The target is the PDZ domain of human PDZ domain-containing protein 7.

Target sequence: SVRVEKSPAGRLGFSVRGGSEHGLGIFVSKVEEGSSAERAGLCVGDKITEVNGLSLESTTMGSAVKVLTSSSRLHMMVRRMGR

Starting nanobody binder, numbered sequentially along the chain: EVQLVESGGGLVQPGGSLTLSCAASGFTSSILIMAWYRQAPGKKRELVAFISNGGLREYMDSVKGRFTISRDNAKNSVYLQMNSLRAEDTAVYYCAALSRSSDDLSWGQGTLVTVSS

This is the structural model for those sequences.
């Protein structure tokens, strides 16, 4: 699991791609240098499976963005190779 | 111009094996996800397997243990090793890619796999 806090300016610190409209999950596409996401060990290519108790396994991109932007603190479950 | 070119399709007997290949070119940013989809006549296109740039692999349930996806990031290529093929695997197989900078999948034109005795 990975815990990510938004910056004091409210920035997420990472970007995502994918979504159930493609039959895919939600994947990290960019991790900003110097962000709490980077310090928490989030990596490009991680599949985000859960955020603050809410599953992202079958969400559209729009719904996933709403979940990711709804809180200043994100407790995320991610899957990476071999996990 | 973004291109995805599939190869390796053909006619094979049940229980046989095939390797599908797909080479991607023209992408200006790295490819986050490479995937294989398939579409049988009269059916919706469905995700068969994907592989992320970090090597995370997932498969649809009916192909687990029989199909293996792999990729060569240096060549922007993805492969699908299909073993123990069944009649139900007959479909046009499409290579797809999701770049880090695009909201939409890029698609190949497809390669036909026919499993028949």

All structures and outcomes here come from computational prediction, and none has been measured.

Would swapping the starting design for the R100Y variant improve predicted binding to the target?

Result: No, it is a setback. In the binder's CDR3 loop, R100 hydrogen-bonds through its backbone to target R17, bonds to the backbone of target S29, and rests against S29 and V44. With tyrosine, the binder cannot be placed reliably. A rigid ring may be a poor substitute for arginine's long, flexible side chain.

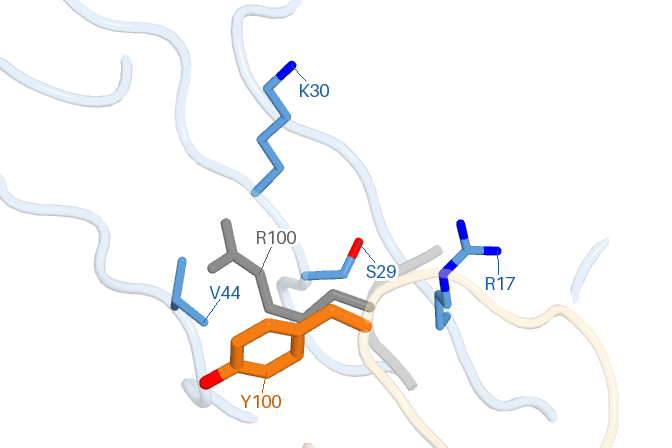
R100Y near target R17, S29, K30 and V44, with the old side chain in gray, the new one in orange and target residues in blue. In every panel, a dashed line is a polar contact in that particular model; the discussion ignores those that don't recur across predictions.

Does the L32S variant weaken or strengthen the modelled association with the target?

Result: It weakens it greatly. L32, in CDR1, lies against target R17, F27 and S29, all on strands. The serine variant has no dependable predicted arrangement, but a small polar side chain would plausibly leave bare the surface that leucine covers.

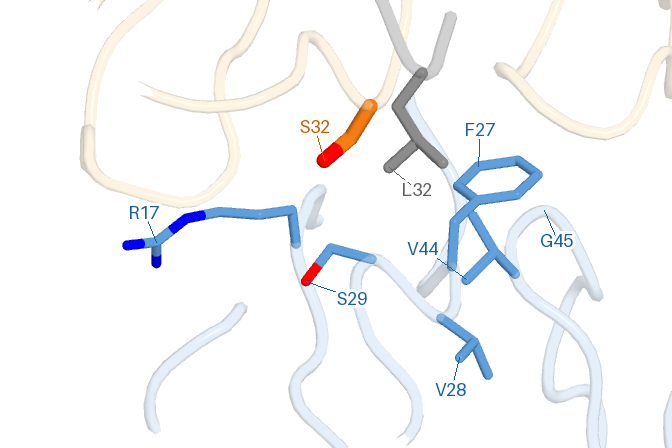
L32S, shown with nearby target residues including R17, F27 and S29.

If the binder carried E58M, would its predicted binding get stronger?

Result: No, it would weaken sharply instead. E58, in CDR2, forms salt bridges with target K47 and R79. Methionine has a similar reach but no charge, so losing those pairings is a likely cause, although the variant's position is too uncertain to read new contacts from. The starting design remains the current lead.

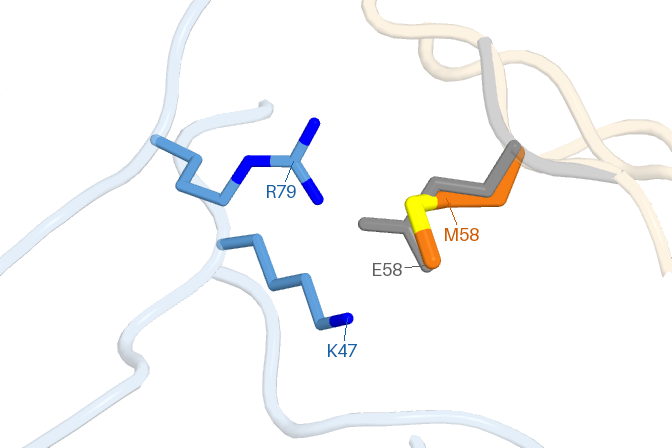
E58M beside target K47 and R79, with the variant laid onto the earlier design's pose.

What is the expected binding outcome of D103N?

Result: Probably much improved binding. D103, in CDR3, makes a salt bridge with target R17. Neutral asparagine gives that up but still lies against R17, keeps the hydrogen bond from its own backbone to target H22, and adds one to the backbone of target G18. Nearby, a backbone hydrogen bond to R17 passes from binder S102 to S101.

Asparagine's amide can donate a hydrogen bond, which a charged aspartate side chain cannot, and this may suit the site better than a charge pair. D103N is carried forward in the current lead.

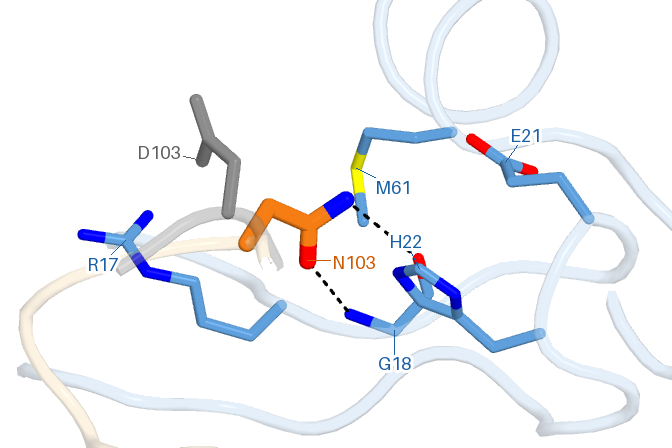
D103N among target R17, G18, E21, H22 and M61.

Is S102W expected to enhance or reduce affinity?

Result: It is expected to reduce it. This CDR3 position only grazes target R17, whether it holds serine or tryptophan, so the large ring gains no real contact. The contacts do not explain the decline, though the extra bulk might disturb the loop.

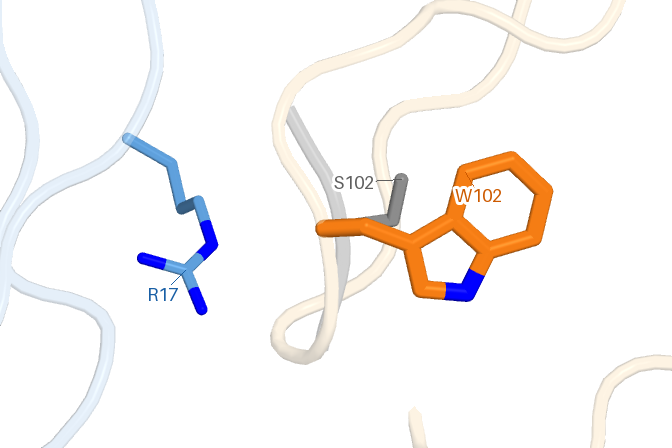
S102W next to target R17.

Would you expect S99L to loosen the binder's hold on the target?

Result: No, it is predicted to tighten it. Serine and leucine at this CDR3 position both make only marginal contact with target R17, so direct contacts do not account for the gain. An effect on the loop's shape is one possibility. S99L joins D103N in the current lead.

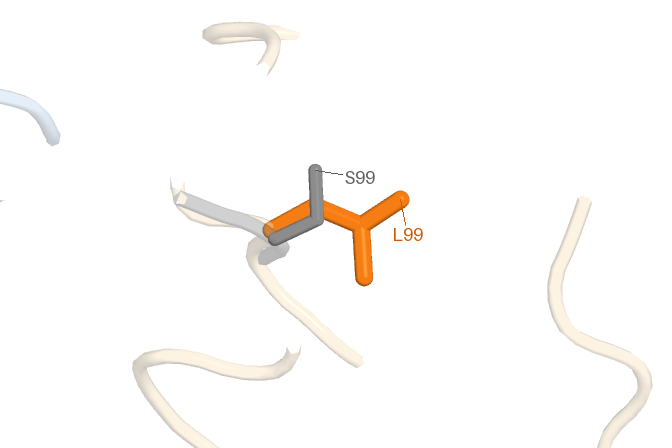
S99L, with no target residue close enough to be drawn.

Would replacing the current lead with its L56V variant improve modelled binding?

Result: No, it is a step back. L56, in CDR2, leans on target K47 and R79, whose long side chains offer hydrocarbon surface below their charged tips. Valine touches target F27 instead. It is one carbon shorter, and the new contact apparently does not make up for leaving the two basic residues.

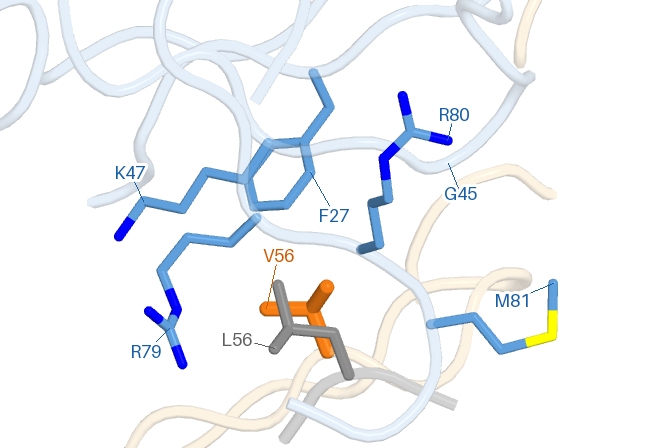
L56V with surrounding target residues, including F27, K47 and R79.

Is the E58Y variant predicted to strengthen or weaken the association?

Result: It is predicted to weaken it. Glutamate's salt bridges to target K47 and R79 disappear, and tyrosine finds no consistent contact of its own. Elsewhere, binder L32 gains contact with target F27, while binder L56 loses its contact with R79. As with methionine, the missing negative charge seems the simplest explanation.

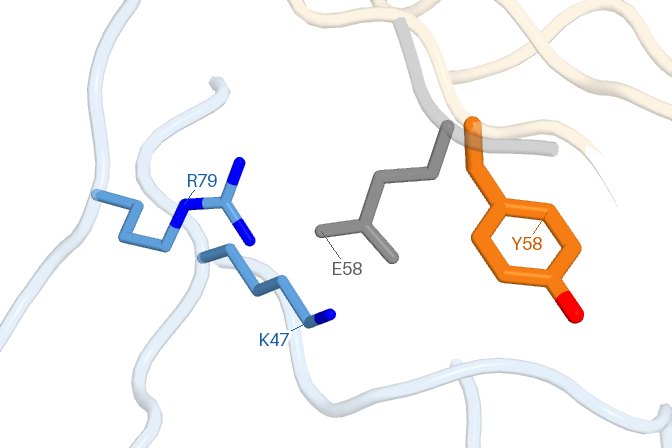
E58Y alongside target K47 and R79.

With L105F in the binder, would computed binding get stronger?

Result: No, it would become far weaker. L105, in CDR3, sits against H22 on a target helix. An aromatic ring can stack with histidine in principle, but this variant yields no trustworthy bound arrangement. Phenylalanine may be too large or too flat for the space that leucine fills.

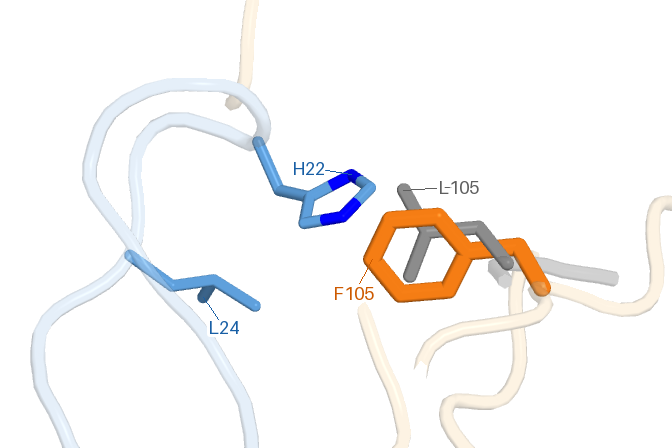
L105F near target H22 and L24.

What binding outcome should we expect from L105H?

Result: Probably greatly diminished binding. The substitution replaces the leucine against target H22 with a ring that is smaller and more polar than phenylalanine's, and the binder's placement is again uncertain. Two different rings faring badly suggests that leucine's branched, aliphatic shape matters here.

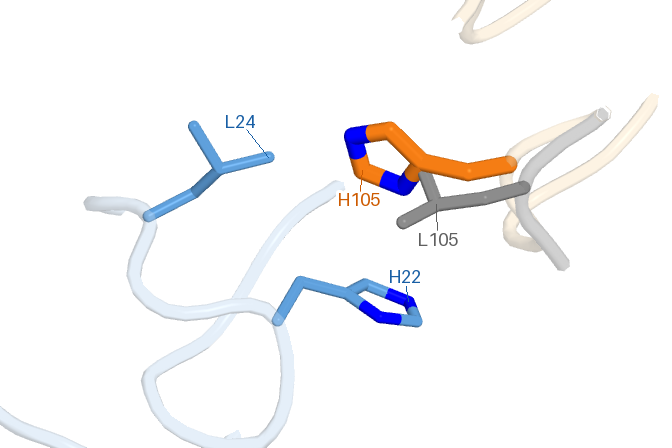
L105H near target H22 and L24, with the variant superimposed on the earlier design's pose.

Is L56Q expected to be affinity-enhancing or affinity-reducing?

Result: It is expected to be strongly reducing. Glutamine hydrogen-bonds to the backbones of target G45 and R79 and touches target M81, but leucine's packing against K47 and R79 is gone. Binder N103 also stops packing against target G18.

New hydrogen bonds need not be a net gain, because polar groups must give up water to form them. Taken with valine, this round suggests that position 56 needs both reach and nonpolar character.

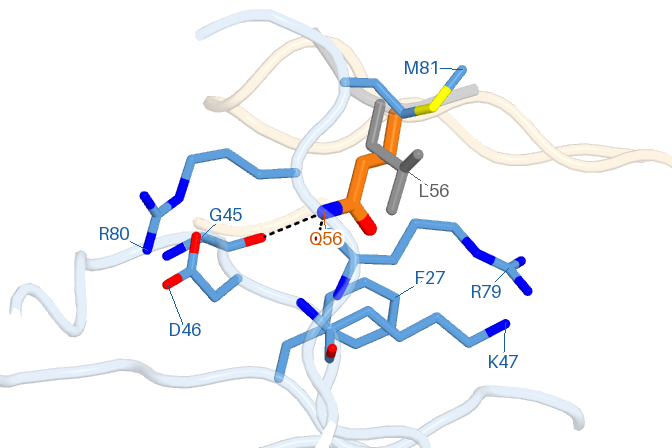
L56Q among target residues including G45, K47, R79 and M81.

Would you expect S52T to loosen the binder's grip?

Result: No, the predicted grip tightens. S52, in CDR2, merely brushes target G45, whereas threonine rests against target F27. Threonine keeps the hydroxyl and adds a methyl group, which plausibly extends the nonpolar patch that binder I33 and F50 form around that ring. S52T is kept, so the current lead now carries S52T+S99L+D103N.

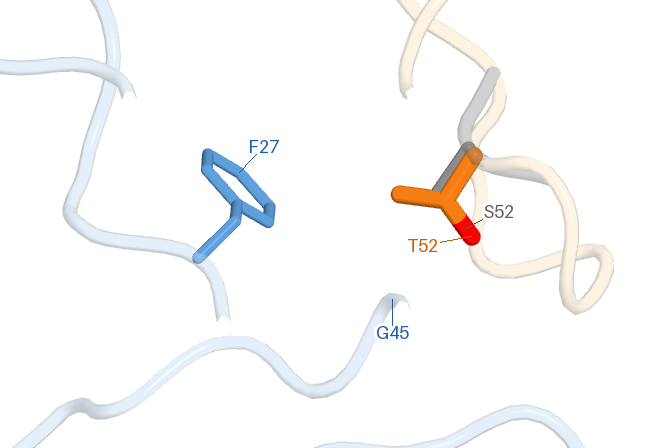
S52T with target F27 and G45.

Would trading the current lead for its N53L variant improve predicted binding?

Result: No, it is a lateral change. N53, in CDR2, lies at the fringe of the interface near target V44 and G45, and leucine only skims V44. Binder S102 gains a backbone hydrogen bond to target R17, with no evident benefit. Position 53 may be too peripheral for this substitution to matter, and the current lead keeps its asparagine.

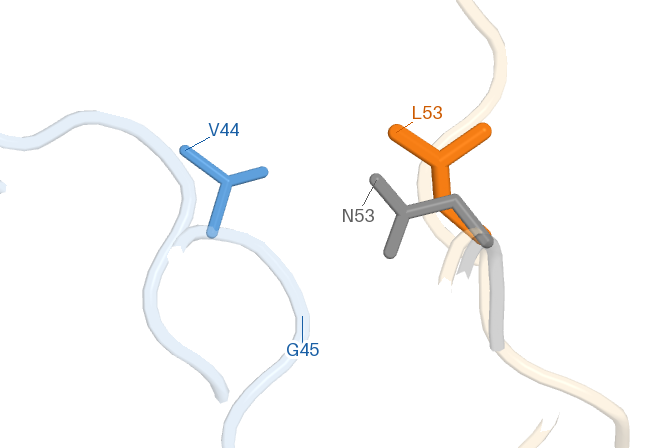
N53L beside target V44 and G45.

Does the N103D variant weaken or strengthen the computed association?

Result: It weakens it. Restoring aspartate brings back the salt bridge with target R17 and keeps the backbone bond to target H22, but it removes both the packing and the hydrogen bond with target G18. The backbone bond to R17 also returns from binder S101 to S102. The preference for asparagine therefore holds with T52 and L99 present, and N103 stays.

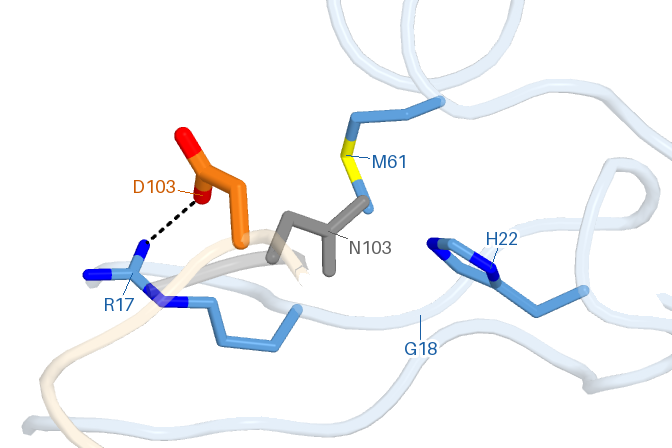
N103D among target R17, G18, H22 and M61.

If the current lead, now with T52, carried L105F, would its predicted binding get stronger?

Result: No, it would weaken severely. Leucine's contact with target H22 again gives way to a complex that cannot be modelled with confidence. The gain in CDR2 apparently does nothing to make this CDR3 position more tolerant of a ring.

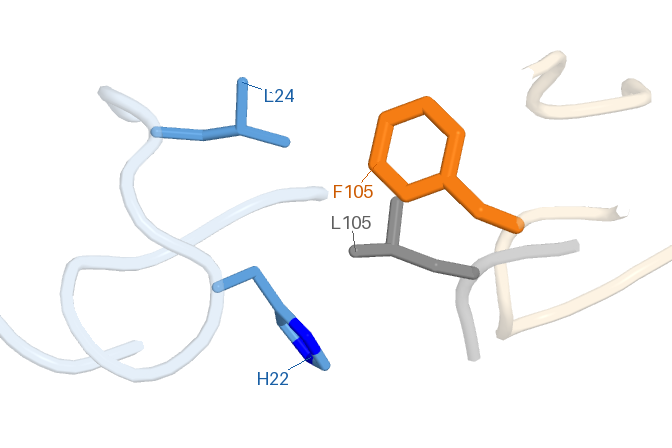
L105F, shown with target H22 and L24.

What is the expected effect of E58R on binding?

Result: Probably much poorer binding. E58 lies against target K47 and R79 and forms salt bridges with both. Arginine would bring a positive charge up to two others, so repulsion is a reasonable inference, although no reliable structure emerges to show it. Nonpolar, aromatic and positively charged replacements all rank below glutamate.

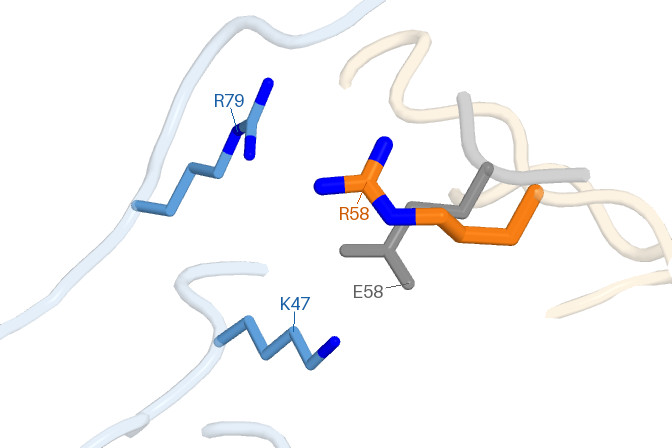
E58R next to target K47 and R79.

The best design overall carries S52T+S99L+D103N. It is predicted to bind far better than the starting design, and its interface is modelled with confidence.

Final sequence: EVQLVESGGGLVQPGGSLTLSCAASGFTSSILIMAWYRQAPGKKRELVAFITNGGLREYMDSVKGRFTISRDNAKNSVYLQMNSLRAEDTAVYYCAALLRSSNDLSWGQGTLVTVSS

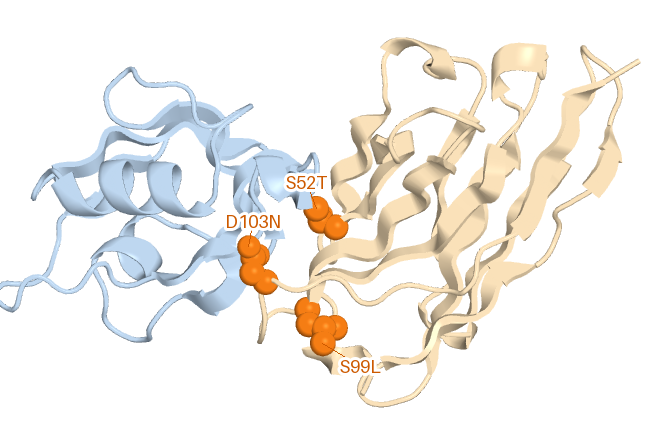
The whole final complex, with the target in pale blue, the binder in pale orange and the side chains of S52T+S99L+D103N as orange spheres.

The predictions favor a binder that covers the target's strands with nonpolar side chains. Binder I33, F50 and T52 meet target F27, with threonine preferred to serine at 52, while binder L47 and F50 cover target L24. Binder L32 lies on target R17 and S29, and binder L98 also meets R17. At the target's basic pair, K47 and R79, the favored partners are a negatively charged glutamate at 58 and a leucine at 56.

Around target R17, G18 and H22, the predictions favor hydrogen bonds involving backbone atoms, supplied by binder Y37, R100, S101 and N103. Position 103 does better with a neutral amide than with aspartate, position 100 with arginine than with tyrosine, and position 105 with leucine against target H22. Leucine is also preferred at 99, for reasons the contacts leave open.

The predictions argue against rings at binder position 105, tryptophan at 102, serine at 32, a shorter or polar side chain at 56, and removing or reversing the charge at 58. They also caution against judging a substitution by one attractive contact, since both the salt bridge of D103 and the hydrogen bonds of Q56 come with weaker predicted binding.